Substitutions in an antibody Fv designed against a Roadblock/LAMTOR2 domain-containing protein

Target, a bacterial Roadblock/LAMTOR2 domain-containing protein: MIDKIFQISNHVRYVAIYQDGKLQTQAKDGTKGASSSESDKYEELIANPVMLKAASQRGNIDCGGLDFLLIRYGNFFQFILPVSWGHVSVCIDKDAEPIVIGNKVKEFFVNELKFA

Starting Fv, with heavy (HC) and light (LC) chains each numbered sequentially: VH: EVQLVESGGGLVQPGGSLRLSCAASGFTFSDYYMNWVRQAPGKGLEWVGQISSKTFGSTTHYAESVKGRFTISRDDSKNSLYLQMNSLKTEDTAVYYCAREEPIYYGFDYWGQGTTVTVSS VL: DIVMTQTPLSLSVTPGQPASISCKSSQSLQLPSGVNLLNWVLQKPGQSPQRLIYEASKRASGVPDRFSGSGSGTDFTLKISRVEAEDVGVYYCMQLLKGFTFGQGTKLEIK

The predicted pose of the binder on its target:
């Protein structure tokens, strides 16, 4: 599953899947060691869930709900897709097209959910 | 000028096998999810199965009614989609369409003309 | 499995008059985003199917604006504001939330 996300683009640096309280992560070989295991856990277990919840609550008022979250950090984009069992997080190089890549991530997961 | 052309339909006895082809042109075939949909005589449309794009490893999904008997494959070098049908039943008698799946929630934007499969004694 | 139920199964309409077709799903087709995963498909006599509506309410390219889709969750409607002779055929709704499932079809005829 994670390996297919990396095949979308060579600009994908990191993939995290948070499913039913379990976290799976993988970094591209050239980016291994760019962040600590503790900062990855904080990001996917605390920061991203909190941001997703806040954006979802705001979106449900009068914005048609939350589709995805895109964050521009100084060094990369982070694309975060909420799904029924958790979320998917993808870090994308700053010189790439994050919406194009993110839409392909969404296509993959929407299709897999059809048959889950 | 997207085109999908099915072929390989015919008459086959129950328990027999048949292979359908769908020739694609006018688009980058390897980028698209492809589907088979069938229509029994005088009946409605029934989804048969799906194959993902090359990027996603050409993985397949099937309707329960055909699972284990039908196999979808693709040859991206020939822009071709295939349906291998084994252990055919009279219930499999239908016109078979190939259909291109448009990305993200949009369904099937192009359909072929169909090829007829008749399973009869 | 999601069951799709269309009503009516057959419809005769005088040219220039409106037509309305109902589609009900056994489960909600609405994503958390609010998007409804429902298509409308037309099969004209002797022709292959063609997509009319996606996301319950958005017209596919080249579809005349006399076709409109509405509804959400489990209840959906296709409307033709002024039926023309070229609109003859069988109309199917299709869910695409869990696999792909078509309704039984609604045959539209001109009287």
């Amino acid at each position: 599953m994670i390996d297919k996300i990396f095949q979308i683009s060579n600009h994908v640096r990191y993939v995290a899947i948070y499913q039913d309280g379990k976290l799976q992560t993988q970094a591209k070989d050239g980016t291994k060691g760019a962040s600590s295991s503790e900062s990855d856990k904080y990001e996917e277990l605390i920061a991203n869930p909190v941001m997703l919840k806040a954006a979802s609550q705001r979106g449900n008022i009068d914005c048609g709900g939350l589709d995805f979250l895109l964050i521009r950090y100084g060094n990369f984009f982070q694309f975060i897709l909420p799904v029924s069992w958790g979320h998917v997080s993808v870090c994308i190089d700053k010189d790439a097209e994050p919406i194009v890549i993110g839409n392909k991530v969404k296509e993959f997961f929407v299709n897999e959910l059809k048959f889950a | 000028e997207v085109q999908l052309v099915e072929s390989g339909g015919g008459l086959v006895q129950p328990g027999g096998s048949l292979r359908l082809s769908c020739a694609a042109s006018g688009f980058t075939f390897s980028d698209y999810y492809m589907n088979w949909v069938r229509q029994a005589p005088g009946k409605g449309l029934e989804w048969v199965g799906q194959i993902s794009s090359k990027t996603f490893g050409s993985t397949t999904h099937y309707a329960e009614s055909v699972k284990g008997r039908f196999t979808i494959s693709r040859d991206d070098s020939k822009n071709s989609l295939y349906l291998q049908m084994n252990s055919l039943k009279t219930e499999d008698t239908a016109v078979y369409y190939c259909a291109r799946e448009e990305p993200i929630y949009y369904g099937f934007d192009y359909w072929g003309q169909g090829t007829t499969v008749t399973v009869s004694s | 499995d999601i069951v799709m139920t269309q009503t009516p199964l057959s419809l005769s309409v005088t040219p220039g008059q409106p037509a309305s077709i109902s589609c009900k799903s056994s489960q909600s087709l609405q994503l958390p985003s609010g998007v409804n995963l429902l298509n409308w498909v037309l099969q004209k006599p002797g022709q292959s199917p063609q997509r009319l509506i996606y996301e319950a309410s958005k017209r596919a390219s080249g579809v005349p604006d006399r076709f409109s889709g509405s509804g959400s969750g489990t209840d959906f409607t296709l409307k033709i504001s002024r039926v023309e002779a070229e609109d003859v055929g069988v109309y199917y709704c299709m869910q695409l939330l869990k696999g792909f499932t078509f309704g039984q079809g609604t045959k539209l005829e001109i009287k």

All structures and binding effects are computational predictions, not experimental measurements.

1. LC P32V, in CDR-L1, scores below the starting design. The proline only grazes target N60 and G65. With valine the complex cannot be modelled confidently, so no particular contact explains the decline. The starting Fv remains the working design.

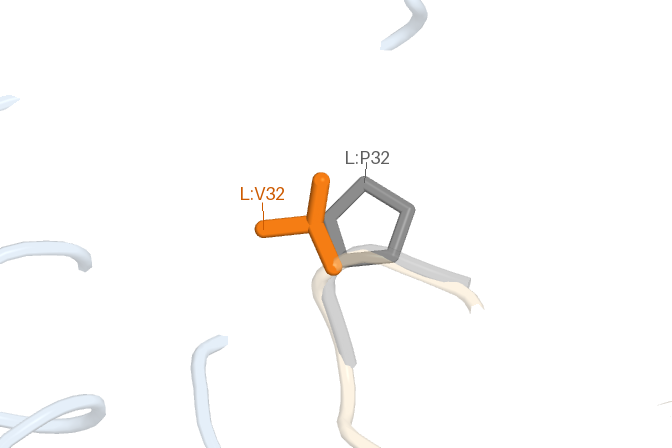
LC P32V is laid onto the earlier pose, with the old side chain gray and the new one orange; target residues, blue in close-ups, are too distant to be drawn here. Each close-up shows one of several predicted models, with close polar atoms joined by dashes; a bond that most other predictions lack is treated as absent in the text.

2. The candidate HC Y33F + LC P32T is a poorer predicted binder and is set aside. In the working design, HC Y33 of CDR-H1 rests against target N111, while LC P32 lies at the fringe of the interface. The candidate has no reliable placement on the target, and the effect of removing the tyrosine hydroxyl cannot be separated from that of replacing the proline.

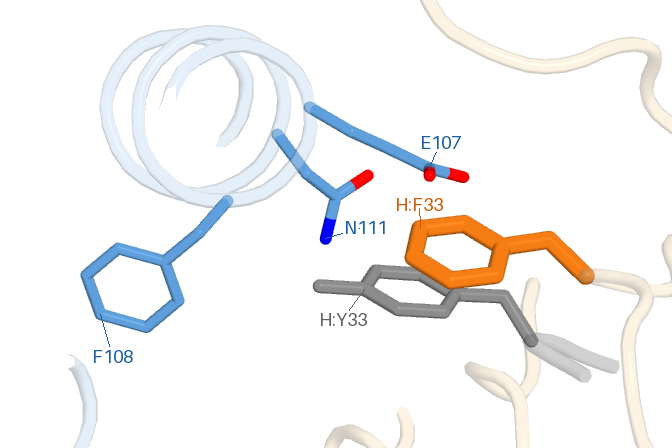
HC Y33F is shown with target E107, F108 and N111.

3. With LC G34K, the modelled interface improves. The CDR-L1 glycine makes only marginal contact with target G64, whereas lysine lies against both N60 and G64, and neighboring LC S33 gains contact with target D67. No salt bridge appears, so the benefit probably comes from the reach of the long side chain or a better-seated loop. The substitution enters the working design.

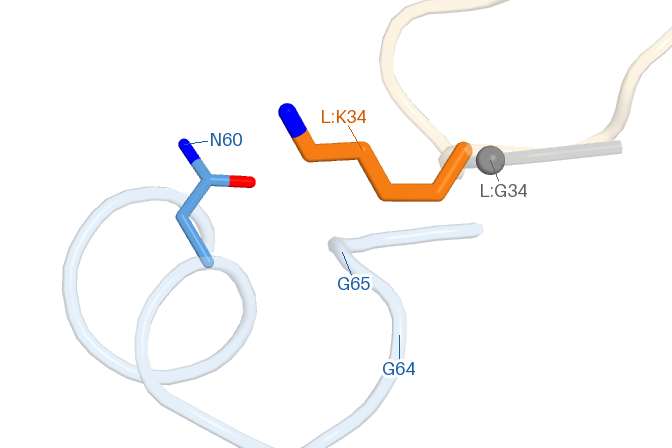
LC G34K is shown with target N60, G64 and G65.

4. HC T55I + HC Y105K is predicted to be advantageous. In CDR-H2, isoleucine keeps the threonine's contact with target I8 and offers it a fully nonpolar partner. In CDR-H3, the tyrosine's contact with target V110 disappears and the lysine finds no lasting partner, but HC Y106 takes over at V110. LC P32 also gains contact with target V83, while HC I104 loses target K106 and E107. A better hydrophobic match at I8 is plausible, although neither substitution is tested alone. Both are carried forward.

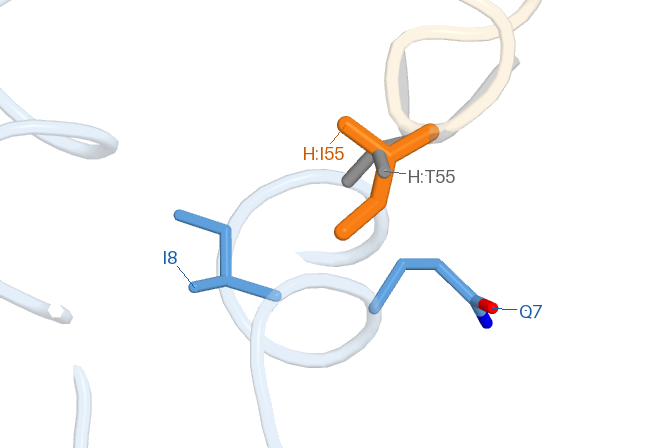
HC T55I is shown with target Q7 and I8.

5. HC P103L, in CDR-H3, scores far below the working design and is discarded. Leucine contacts target E107 as the proline does, and HC I104 regains that residue, but HC Y33 loses it and HC F56 parts from target K104. Proline restricts backbone motion, so it may hold the loop in a shape that lets the other HC loops settle against this target helix.

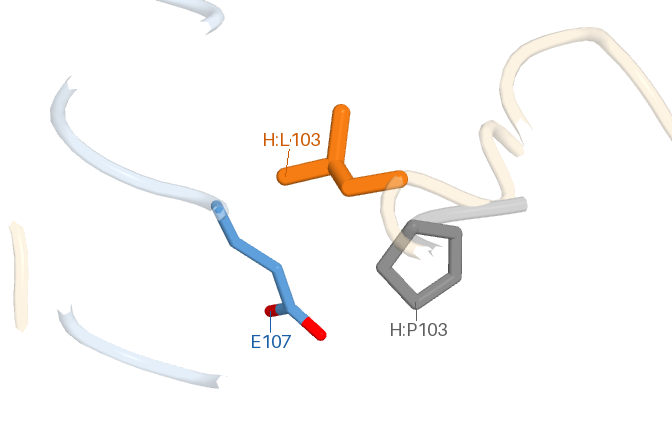
HC P103L is shown with target E107.

6. LC F100Y is predicted to be tolerated, with no clear gain. Either ring at this CDR-L3 position lies against target K114 and F115. The added hydroxyl apparently finds room without contributing a new interaction, and the working design keeps phenylalanine.

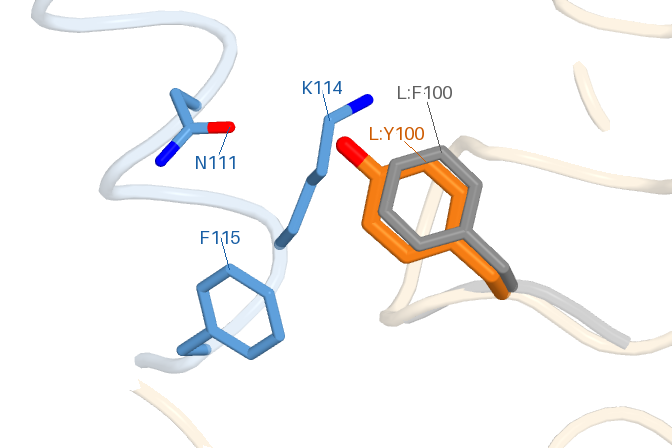
LC F100Y is shown with target N111, K114 and F115.

7. HC G57N scores about level with the working design and is not adopted. The CDR-H2 glycine just brushes target K4, and asparagine makes similarly faint contact with K4 and Q7. The position seems peripheral enough to accept a small polar side chain without profiting from it.

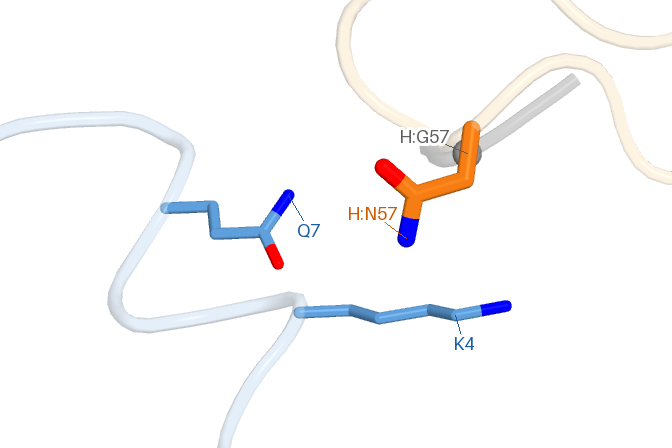
HC G57N is shown with target K4 and Q7.

8. LC P32V, now made on the updated working design, gives a better predicted binder and is retained. Proline contacts only target V83, whereas the branched, nonpolar valine fits against P82, V83 and S84. The same substitution is unfavorable in candidate 1, where the proline lies loosely near target N60 and G65. The substitutions adopted since then have probably placed CDR-L1 where valine has a surface to cover, showing how the value of a side chain can depend on the rest of the design.

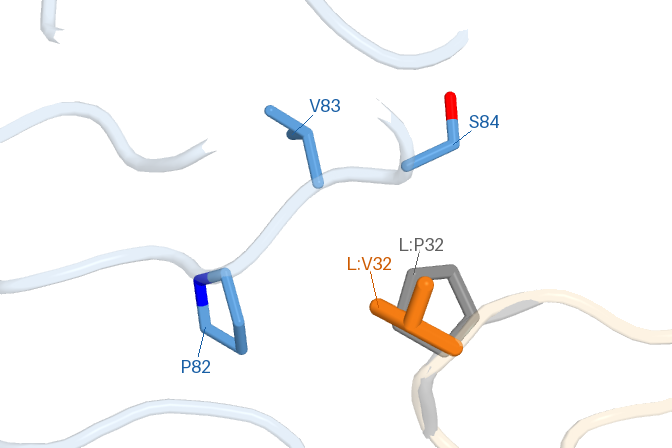
LC P32V is shown with target P82, V83 and S84.

9. With LC L97W + LC F100M, the modelled interface deteriorates. Tryptophan, like the leucine before it, only skims target L113 and K114. Methionine gives up the phenylalanine's contact with target F115 and scarcely reaches K114. HC E101 gains a salt bridge to K114, but the hydrogen bonds from the LC L96 backbone to K114 and from LC K98 to the target L113 backbone are lost. Removing the aromatic ring may loosen CDR-L3, though the bulky tryptophan could also contribute. Neither substitution is kept.

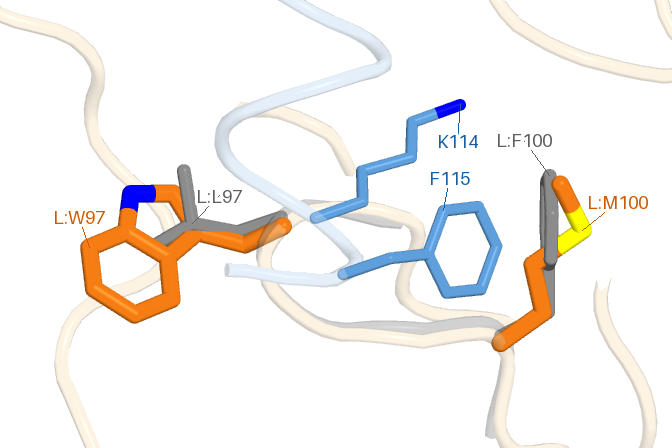
LC L97W + LC F100M is shown with target K114 and F115.

10. HC Y33R is predicted to be severely damaging and is rejected. Arginine preserves the tyrosine's contacts with target E107 and N111, even adding a salt bridge to the first and a hydrogen bond to the second. Elsewhere, however, the HC F56 backbone loses its hydrogen bond to target K4, LC K98 loses its bond to the target L113 backbone, and LC F100 leaves target F115. Accommodating arginine appears to shift the wider interface at a cost that the local charge pairing does not repay.

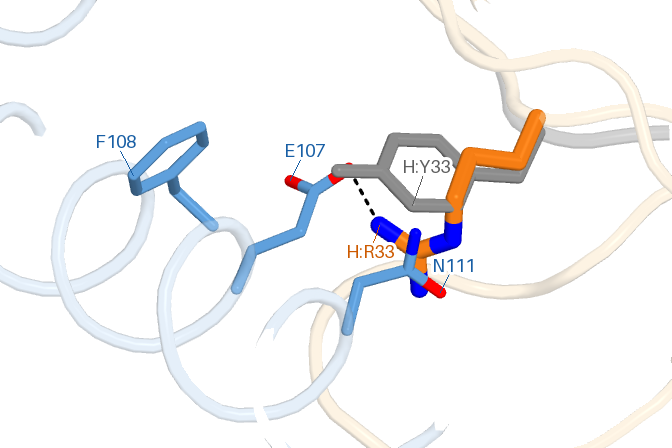
HC Y33R is shown with target E107, F108 and N111.

11. HC Y106W leaves predicted binding essentially unchanged. The CDR-H3 tyrosine rests on target V110, and the larger tryptophan extends along the helix to K106 and E107 as well. These charged neighbors may offer little reward for extra aromatic surface. Tyrosine stays in the working design.

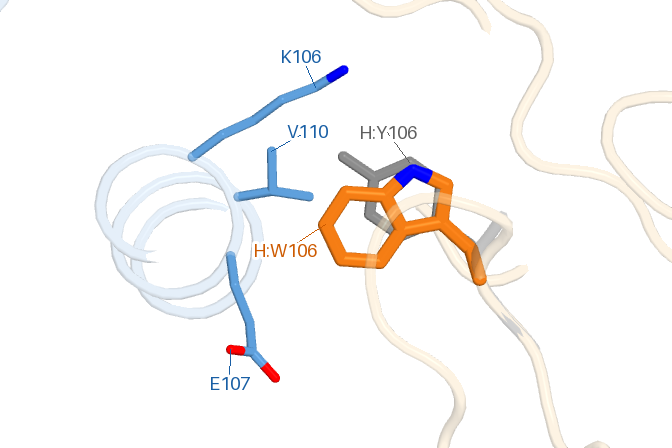
HC Y106W is shown with target K106, E107 and V110.

12. LC V32L + LC K34G scores below the working design and is dropped. Leucine keeps target P82 and V83 but loses S84. The return to glycine exchanges the lysine's contacts, now with target N60 and G65, for a glancing approach to G64, although LC S33 picks up target D67. The decline agrees with the benefit of lysine in candidate 3, but the leucine may share responsibility.

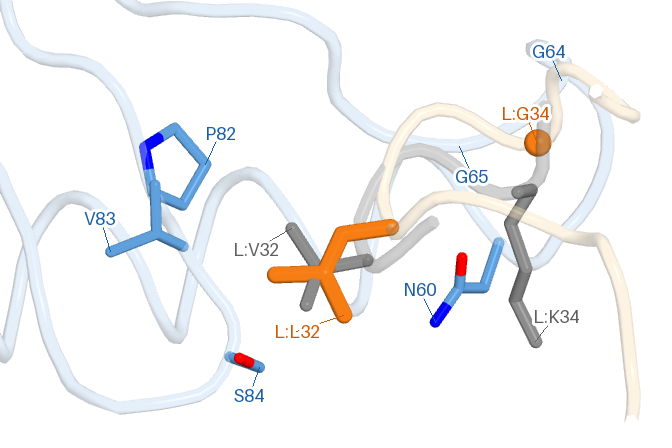
LC V32L + LC K34G is shown with target N60, G64, G65, P82, V83 and S84.

13. The candidate HC F56Y + HC T59I, altered twice in CDR-H2, is a much poorer predicted binder and is not kept. HC F56 nestles against target I8, K104 and F108, with its backbone hydrogen-bonded to K4. Tyrosine retains I8 and F108, but loses the K4 bond and replaces the packing against K104 with a hydrogen bond to that residue's backbone. HC I59 contacts K4 more fully than the threonine does. This pair alone cannot show which substitution is costly.

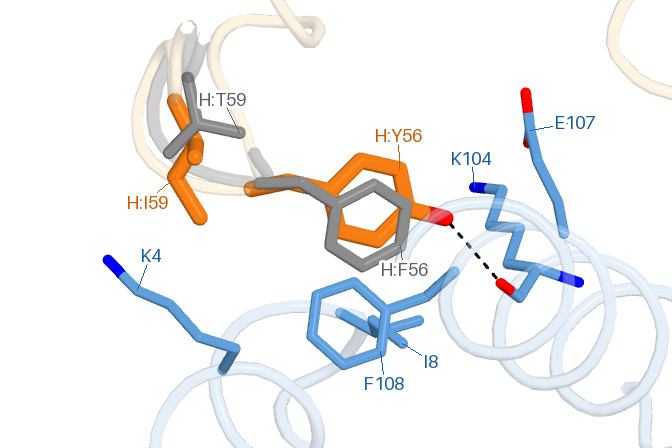
HC F56Y + HC T59I is shown with target K4, I8, K104, E107 and F108.

14. HC F56Y by itself scores far below the working design, so it suffices for a large loss without HC T59I. The tyrosine lies against target I8, E107 and F108 and again bonds to the K104 backbone, while the phenylalanine's backbone bond to K4 and its packing against K104 are absent. Satisfying the hydroxyl probably pulls the residue from its preferred seat, in contrast to the same chemical change at LC position 100. Phenylalanine is retained.

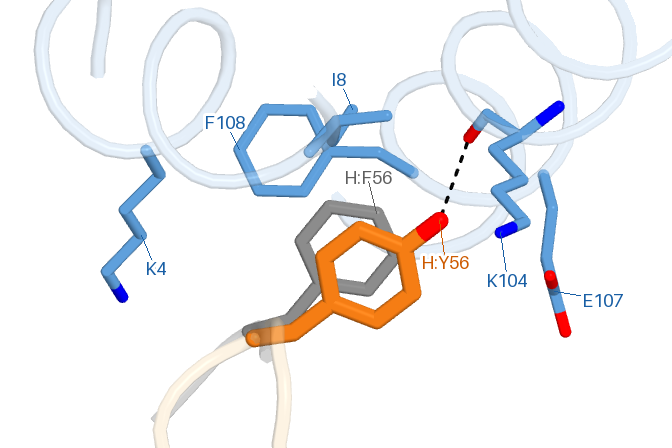
HC F56Y is shown with target K4, I8, K104, E107 and F108.

15. With HC I55D, the modelled interface deteriorates sharply. Aspartate abandons the isoleucine's contact with target I8 and forms a salt bridge with target K104. The bond from the HC F56 backbone to target K4 and the contact of LC F100 with target F115 also disappear. Threonine and isoleucine both lie against I8, which suggests that covering this nonpolar residue matters more than pairing with a nearby charge. The working design keeps isoleucine.

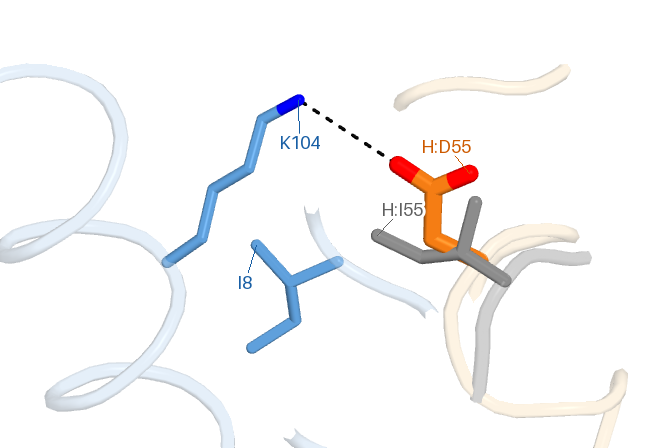
HC I55D is shown with target I8 and K104.

16. HC D109E + LC V32I is predicted to be tolerated but brings no advantage, and it is not carried forward. Neither acidic residue at the CDR-H3 position engages the target consistently. Isoleucine keeps only target V83 from the valine's P82–S84 patch, while HC P103 loses target E107 and LC F100 loses target F115. The contacts do not explain why these losses carry no evident penalty.

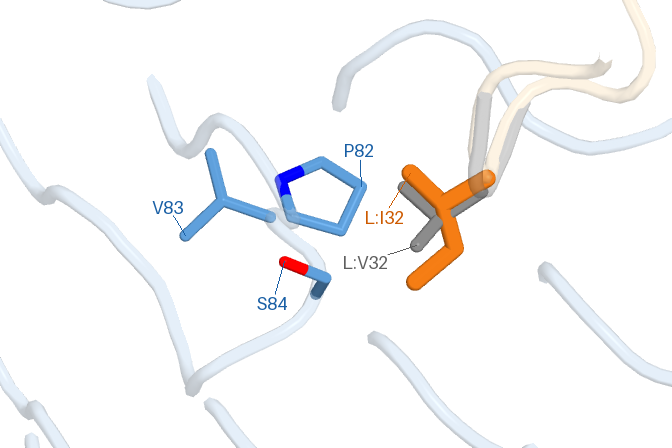
LC V32I is shown with target P82, V83 and S84.

17. LC V32D + LC L97R yields a poorer predicted binder, leaving the working design unchanged. Aspartate trades the valine's packing across target P82, V83 and S84 for a hydrogen bond to the S84 backbone. Arginine stays as loosely associated with target L113 and K114 as leucine, and adjacent LC K98 loses its bond to the L113 backbone. A charge probably suits the largely nonpolar P82–V83 surface poorly, but a disturbance of CDR-L3 could also be responsible.

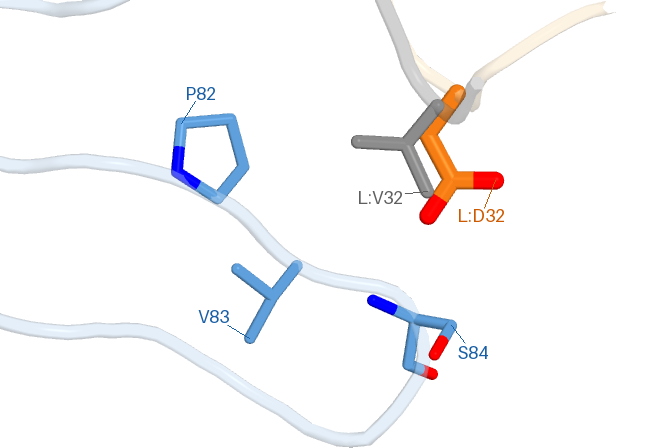
LC V32D is shown with target P82, V83 and S84.

The best design overall is candidate 8, which carries HC T55I + HC Y105K + LC P32V + LC G34K. It is a far better predicted binder than the starting Fv, and its interface is modelled with confidence.

Final sequence: VH: EVQLVESGGGLVQPGGSLRLSCAASGFTFSDYYMNWVRQAPGKGLEWVGQISSKIFGSTTHYAESVKGRFTISRDDSKNSLYLQMNSLKTEDTAVYYCAREEPIKYGFDYWGQGTTVTVSS VL: DIVMTQTPLSLSVTPGQPASISCKSSQSLQLVSKVNLLNWVLQKPGQSPQRLIYEASKRASGVPDRFSGSGSGTDFTLKISRVEAEDVGVYYCMQLLKGFTFGQGTKLEIK

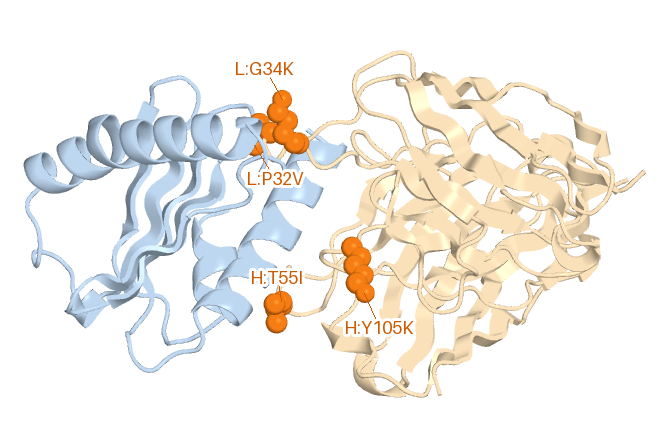
The final complex is shown with the target pale blue, the binder pale orange and the side chains that differ from the start as orange spheres.

On this target, the predictions favor nonpolar side chains around I8 and F108: phenylalanine at HC 56, with its backbone bonded to target K4, and a residue such as isoleucine at HC 55. Along the target helix from N103 to N111, they favor keeping HC Y33 and the rigid HC P103, supported by HC I104 and the hydrogen bond from HC Q50 to target N111. Either tyrosine or tryptophan serves at HC 106, against target V110.

Target F115 is met by HC W47, Q50 and H61 and by an aromatic ring at LC 100, where phenylalanine and tyrosine fare alike. LC L96, K98 and G99 add hydrogen bonds to target L113 and K114, each involving backbone atoms. In CDR-L1, the predictions favor lysine at LC 34 beside target N60 and, once the loop lies against target P82–S84, a branched nonpolar residue such as valine at LC 32.

The substitutions most clearly to avoid are HC Y33R, HC I55D, HC F56Y and HC P103L. The first three each create a salt bridge or hydrogen bond yet greatly weaken predicted binding, so the predictions favor preserving the existing packing and backbone hydrogen bonds over adding a polar contact at their expense.